Client: The residue that stands out at this site is a helix glutamate, paired with arginines from our nanobody. The target is an RNA-binding protein from Thiomicrospira.

Target sequence: MTTLTKTQLKYLKGLGHHLNPVILVGAQGITDNLLKELNNALSHHELIKIKIAHDDRDARRAMNDEILTASKAQLVGAIGKTFILYRTNPKEPKISLPR

Starting nanobody: QVQLVESGGGLVQAGDSLRLSCAASGRTFNVFAMGWFRQALGKEREFVAVINGNGDRTYYTDSVKGRFTISRDNAKNTVYLQMNSLKPEDTAVYYCARMRIFTEDGKWRPGSAAYWGQGTQVTVSS

Predicted starting complex, target first:
């Protein structure tokens, strides 16, 4: 996975702003079923928004970091309890990134 | 950055009990599953027990089920392994792990862990 440029991140963040969260990370935390759901969503959309329903910001960041590691996604933006994640699907690209 | 420190290991006789403790650093302890793994001399590290973040779900490897109990105290950032009816086959270095993923099918592997402790030796003589 190549590192996104600053221009590409801003572009993706703009697209992601309009998204509704498609994954809720709740009381059961990061489960294998959650990751299956997440991987399917990333493969279909490449850019998704997730919500981590935990009150502590350090806990939300730590959980998102583990999600990024497990899914090989990149963080595009974070607002409150929501996080915008990006992972390209090289077999069926959906999003054309600017230079 | 997460630090895990195990304690409570030692040399005991078959049939004895031991309680292992694992102290974890940081404020995020309660959101992650914690596990115990063990590695006997010349063997691969293997799963022993796991507990989810809030402590209401646990899994054990078959050879310890009914004898070992995993528990956690989120106020003290500590996970425990109570080991009863110890057997020579339980001899190993026991490692505490913070899990990246809680596997709902109960099949746990060392690769599911994000952070490891240094280990504590448990030796059970016959």
């Amino acid at each position: 996975m190549t590192t996104l440029t600053k221009t590409q991140l801003k572009y993706l963040k703009g697209l992601g702003h309009h998204l509704n969260p498609v994954i809720l990370v709740g009381a059961q935390g990061i489960t294998d079923n959650l990751l299956k759901e997440l991987n399917n969503a990333l493969s279909h959309h490449e850019l998704i928004k997730i919500k981590i329903a935990h009150d502590d910001r350090d806990a939300r960041r730590a959980m998102n970091d583990e999600i990024l590691t497990a899914s090989k996604a990149q963080l595009v933006g974070a607002i409150g309890k929501t996080f915008i994640l990006y992972r390209t699907n090289p077999k069926e690209p959906k999003i054309s990134l600017p230079r | 950055q997460v630090q895990l420190v195990e304690s409570g290991g030692g040399l005991v006789q078959a049939g004895d009990s031991l309680r292992l403790s694992c102290a974890a650093s940081g404020r995020t302890f309660n959101v992650f599953a914690m596990g115990w793994f063990r590695q006997a001399l010349g063997k691969e590290r293997e799963f022993v027990a796991v507990i989810n973040g809030n402590g209401d779900r646990t899994y054990y490897t078959d050879s310890v089920k009914g004898r070992f109990t995993i528990s956690r105290d989120n106020a003290k950032n500590t996970v425990y392994l109570q080991m009863n009816s110890l057997k020579p086959e339980d001899t190993a270095v026991y490692y505490c792990a913070r899990m990246r993923i809680f596997t709902e099918d109960g099949k746990w592997r060392p690769g599911s862990a994000a952070y490891w402790g240094q280990g504590t030796q448990v030796t059970v003589s016959s």

Consultant: That is target Glu66, numbering sequentially along each chain rather than by an antibody scheme. Every structure and outcome here is predicted, and none is measured. Binder Arg98 and Arg100, in CDR3, form salt bridges with Glu66, and the loop continues along target Ile30 to Leu35. In CDR1, Arg27 pairs with target Asp56 and Asp58, while Thr28, Val31 and Phe32 rest against the target helix around Ala62 and Met63.

Client: Does F102R favour binding or disfavour it?

Consultant: It strongly disfavours it, by prediction. Binder Phe102 makes backbone hydrogen bonds to the backbone of target Ile30 and Asp32, and with arginine the nanobody has no reliable placement. Arginine has the same backbone groups, so the ring may help shape the loop.

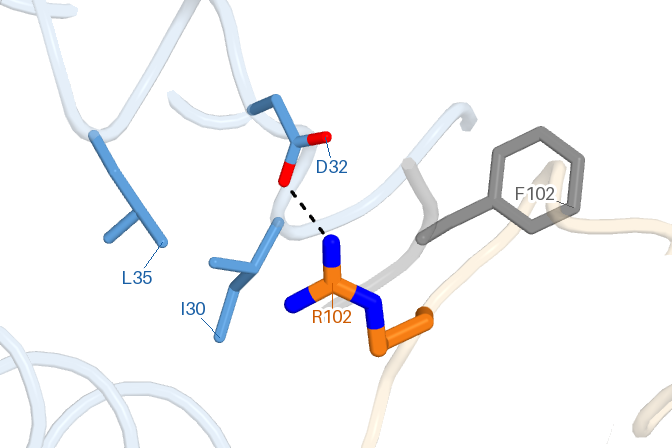
F102R is shown by target Ile30, Asp32 and Leu35, with the old side chain gray, the new one orange and target residues blue. Each close-up shows one of several predicted models, with close polar atoms joined by dashes; the text goes by what most predictions agree on, which may be fewer bonds.

Client: If the binder carried F102Y, would its predicted binding get stronger?

Consultant: No, it would be expected to weaken sharply. Tyrosine adds only a hydroxyl, yet the pose becomes uncertain. The original backbone bonds don't explain this, but being aromatic is apparently not enough.

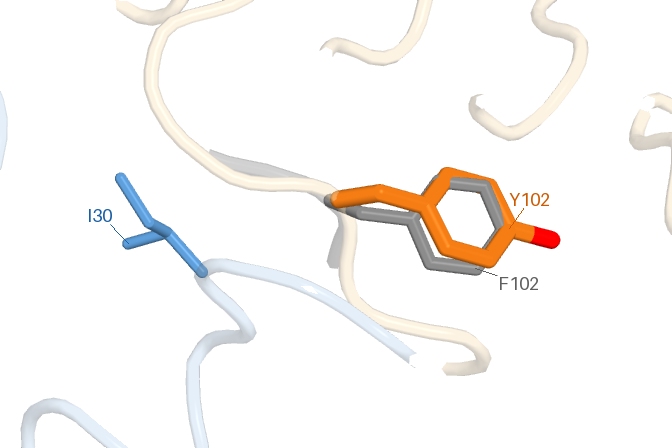
F102Y is laid onto the baseline pose near target Ile30.

Client: Does R98Y cost us anything in binding?

Consultant: Yes, much of the predicted binding is lost. Tyrosine cannot replace the salt bridge from binder Arg98 to target Glu66, and no convincing complex emerges. The positive charge probably matters here.

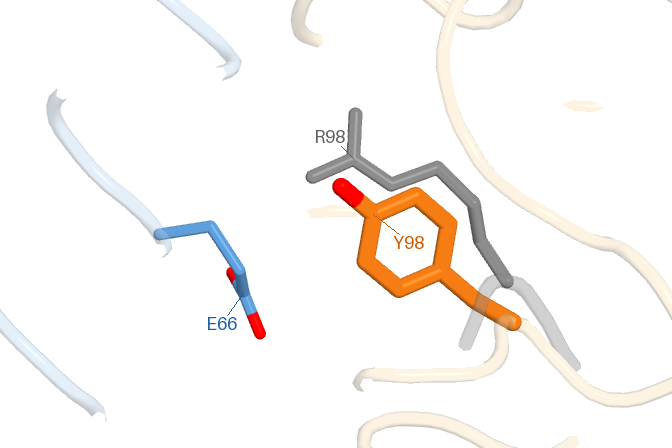
R98Y is shown with target Glu66.

Client: Does E104Y/D105E/Y115Q give the target a stronger partner than the baseline?

Consultant: No, a weaker one is predicted, with an unsettled pose. Binder Glu104 hydrogen-bonds to target Asn33, Asp105 lies near the like-charged target Asp32, and Tyr115 grazes target Glu66. Losing the Asn33 bond could contribute, but these CDR3 mutations come together, so none can be singled out.

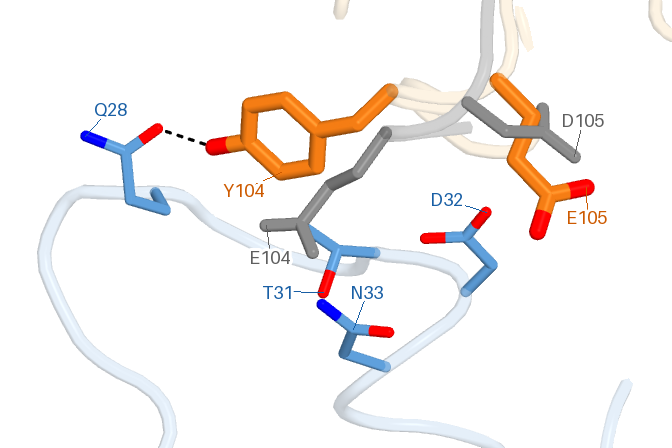
E104Y and D105E are shown with target Gln28, Thr31, Asp32 and Asn33.

Client: Would F102S be a gain or a loss?

Consultant: A large predicted loss. The backbone pairing with target Ile30 and Asp32 is no longer assured. Since serine, arginine and tyrosine all fare badly, I infer that the loop needs a bulky, wholly nonpolar side chain here.

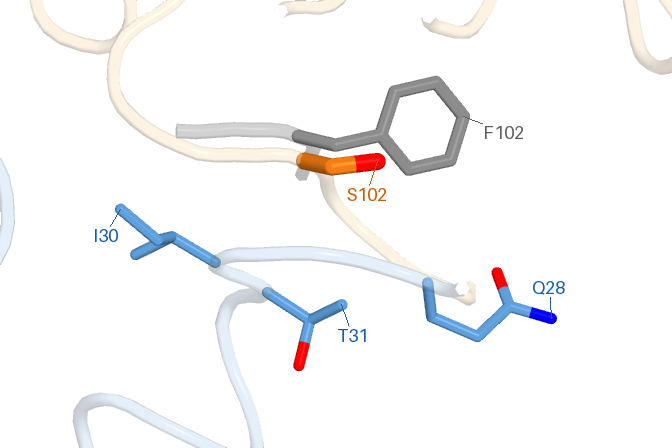
F102S is shown with target Gln28, Ile30 and Thr31.

Client: Does T103Y favour binding or disfavour it?

Consultant: It heavily disfavours modelled binding. Binder Thr103 sits against target Asp32, whereas the tyrosine mutant cannot be placed with confidence. The ring may be too large for this part of CDR3.

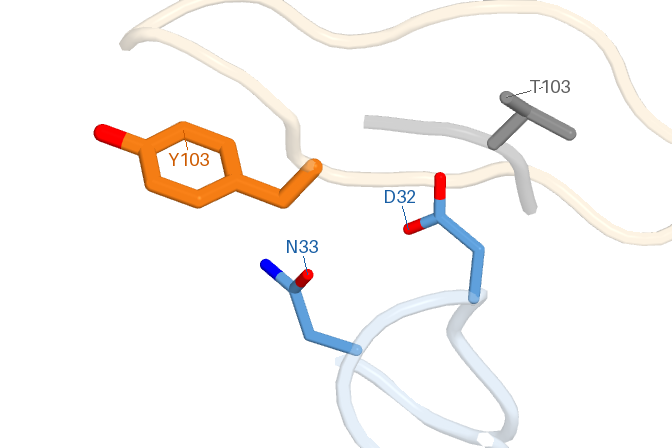
T103Y is laid onto the baseline pose beside target Asp32 and Asn33.

Client: With R100T, would binding get stronger?

Consultant: No, it is predicted to weaken greatly. Binder Arg100 lies along target Glu66 and Thr69 and forms a salt bridge with the glutamate. Short, neutral threonine offers neither that reach nor that charge, which may be why the pose becomes doubtful.

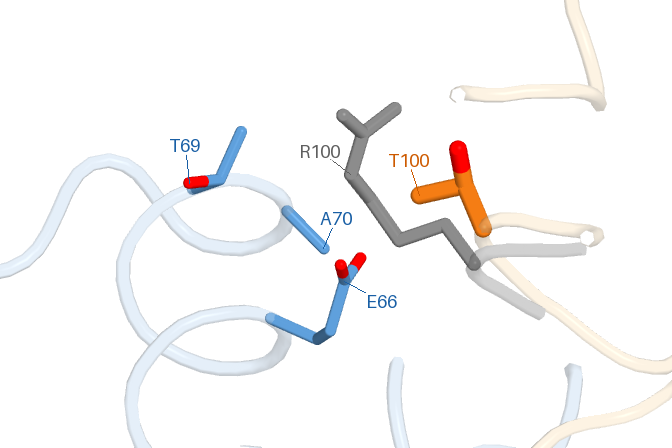
R100T is shown with target Glu66, Thr69 and Ala70.

Client: Does E104D cost us anything?

Consultant: Yes, a great deal of computed binding, along with any dependable pose. Binder Glu104 touches target Thr31, hydrogen-bonds to Asn33 and has a backbone hydrogen bond with Asp32. Aspartate keeps the charge but is a carbon shorter, so reach seems to matter.

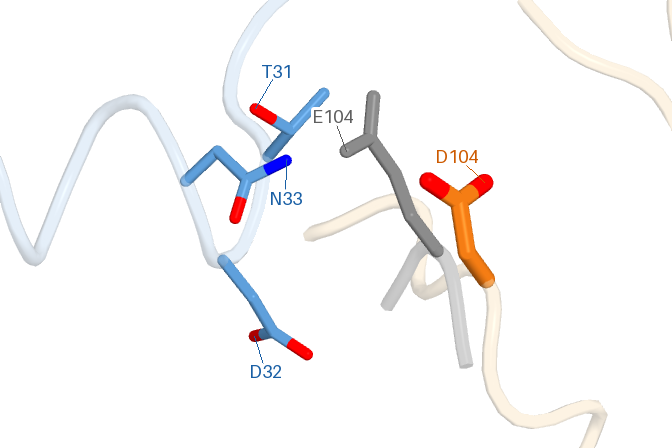
E104D is shown with target Thr31, Asp32 and Asn33.

Client: Does R57S make a stronger partner than the baseline?

Consultant: No, a weaker one in the prediction. Binder Arg57, in CDR2, only brushes target Gln28, yet serine leaves the binding mode unclear. So faint a contact doesn't explain the loss.

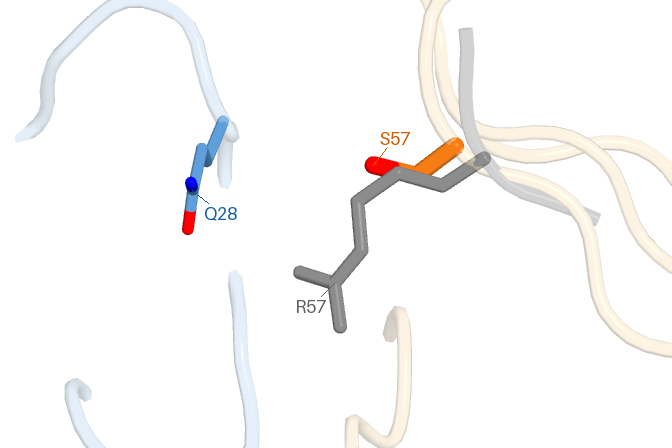
R57S is shown with target Gln28.

Client: Would E104N be a gain or a loss?

Consultant: A large loss is expected. Asparagine removes the negative charge near target Asp32, but no trustworthy pose preserves the contacts with Thr31 and Asn33. Both aspartate and asparagine are shorter than glutamate, which suggests that its length is worth more than relief from repulsion.

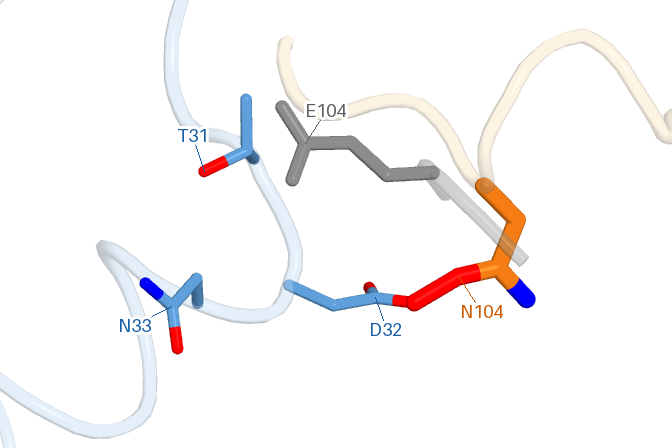
E104N is shown with target Thr31, Asp32 and Asn33.

Client: Does R27Q/F32Y/I101V favour binding or disfavour it?

Consultant: It strongly disfavours predicted binding, and the complex is poorly defined. Glutamine removes the charge facing target Asp56 and Asp58. Tyrosine adds a hydroxyl where Phe32 meets target Ala62, Met63 and Glu66, and valine shrinks the side chain against target Thr31 and Leu35. Any of these could be responsible.

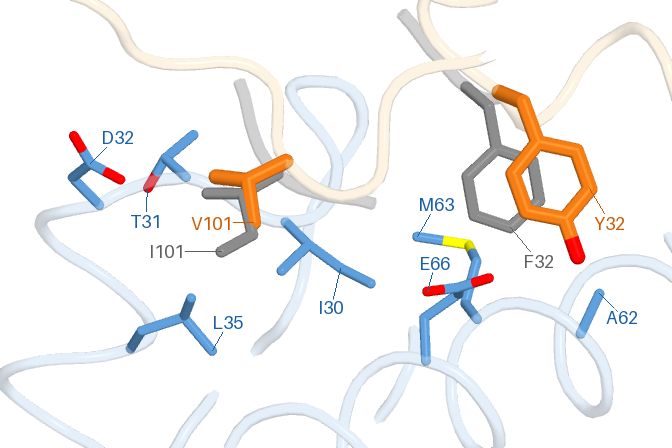
F32Y and I101V are shown with target Ile30, Thr31, Asp32, Leu35, Ala62, Met63 and Glu66.

Client: If the binder carried I101F, would binding get stronger?

Consultant: Yes, it is predicted to strengthen. Phenylalanine keeps isoleucine's contacts with target Thr31 and Leu35 and extends to Ile30 and Asp32. Binder Thr103 also gains a hydrogen bond to target Asp32. The larger nonpolar side chain probably fills this patch more completely. This mutant replaces the starting design as the baseline.

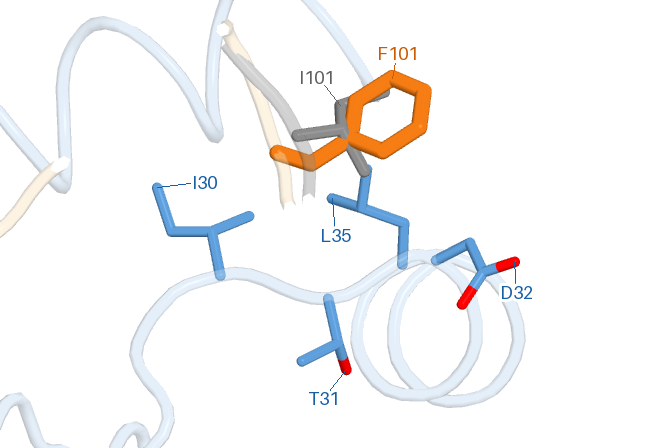
I101F is shown with target Ile30, Thr31, Asp32 and Leu35.

Client: Does adding A33G/G53N/T103A cost us anything?

Consultant: No, it gains predicted binding, and all three mutations join the baseline. In CDR2, Asn53 hydrogen-bonds to the backbone of target Ala27, where glycine has no lasting contact. Binder position 33 has none before or after. Ala103 gives up threonine's hydrogen bond and hardly reaches target Asp32, which now forms a salt bridge with binder Arg109. Binder Thr28 and Val31 lose touch with target Ala59. The new polar contacts may outweigh those losses, but no single mutation can take the credit.

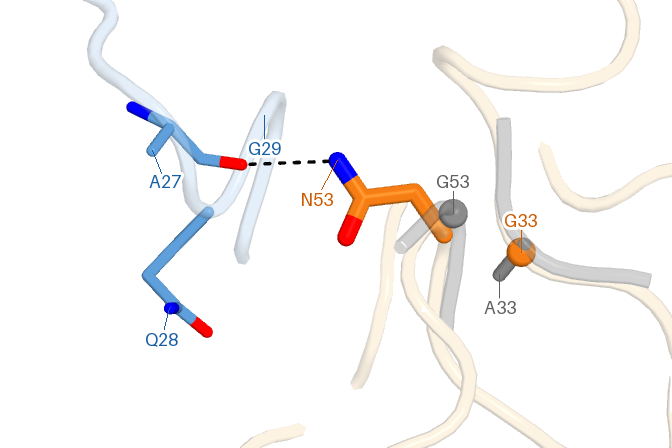
G53N and A33G are shown with target Ala27, Gln28 and Gly29.

Client: Does R27L/A103R/D105L give the target a stronger partner than that baseline?

Consultant: No, a far weaker one is predicted, with no clear pose. Leucine cannot keep Arg27's salt bridges to target Asp56 and Asp58. Near target Asp32, adding arginine and removing aspartate look electrostatically helpful, though arginine at 103 might crowd the loop, as tyrosine may. These effects can't be separated.

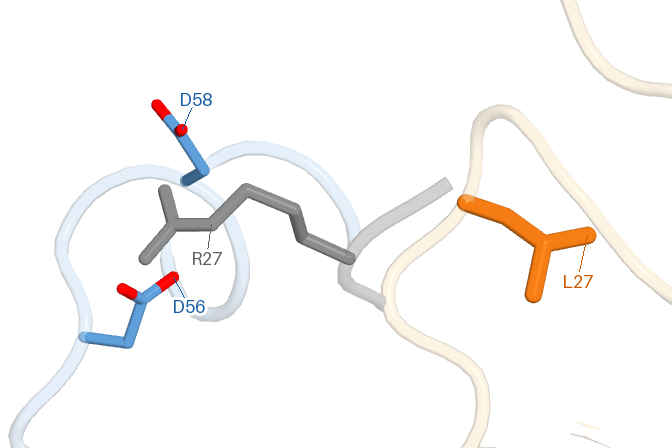
R27L is laid onto the baseline pose beside target Asp56 and Asp58.

Client: Would A114R be a gain or a loss?

Consultant: Neither one, as computed. Binder Ala114, in CDR3, scarcely meets target Glu66, while arginine rests against it and forms a salt bridge. Binder Val31 also regains target Ala59. Perhaps Arg98 and Arg100 already satisfy the glutamate, so another charge adds little. The baseline keeps alanine.

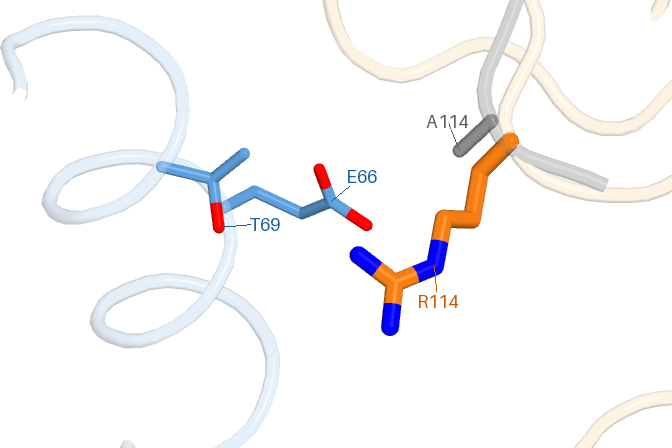
A114R is shown with target Glu66 and Thr69.

Client: Does A113V favour binding or disfavour it?

Consultant: It favours predicted binding and is carried forward. Neither alanine nor valine at this CDR3 position makes a persistent contact with the target, so contacts don't explain the gain. Valine might steady the loop, but that is conjecture.

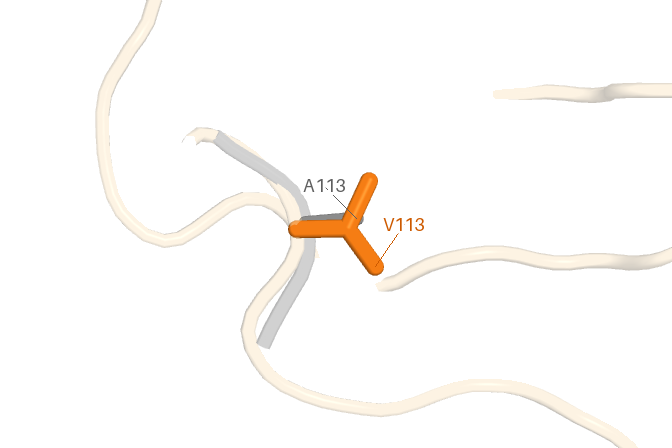
A113V is shown with no target residue close enough to draw.

Client: Which design is best overall?

Consultant: The one carrying A33G/G53N/I101F/T103A/A113V. It is predicted to bind far better than the start, with a confidently modelled interface.

Final sequence: QVQLVESGGGLVQAGDSLRLSCAASGRTFNVFGMGWFRQALGKEREFVAVINNNGDRTYYTDSVKGRFTISRDNAKNTVYLQMNSLKPEDTAVYYCARMRFFAEDGKWRPGSVAYWGQGTQVTVSS

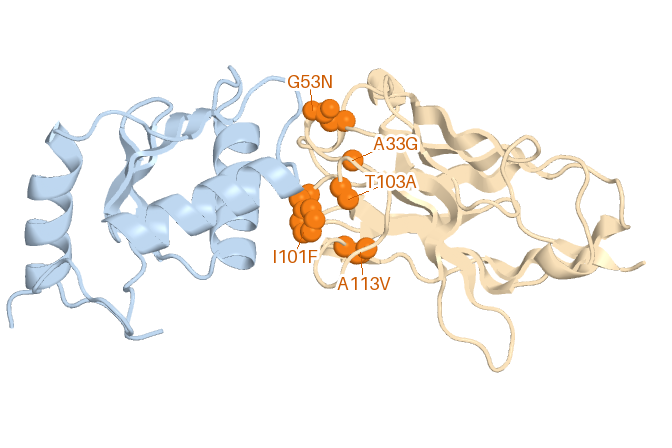
The final complex is shown with the target pale blue, the binder pale orange and side chains that differ from the start as orange spheres.

Client: So what does this target want from a binder?

Consultant: The predictions favour positive side chains facing its acidic residues: binder Arg98 and Arg100 at target Glu66, Arg109 at Asp32, and Arg27 at Asp56 and Asp58, though no mutant isolates those last two arginines. Along target Ile30 to Leu35, they favour a large hydrophobic residue, Phe101, then Phe102 where the backbones pair, and Glu104 reaching target Asn33. A small residue at 103, a hydrogen-bonding Asn53 and Val113 within CDR3 complete the preferred design.

They argue against polar replacements at binder position 102, bulk at 103, shorter side chains at 104, and giving up Arg57, Arg98 or Arg100. Another arginine facing target Glu66, at 114, brings no predicted benefit.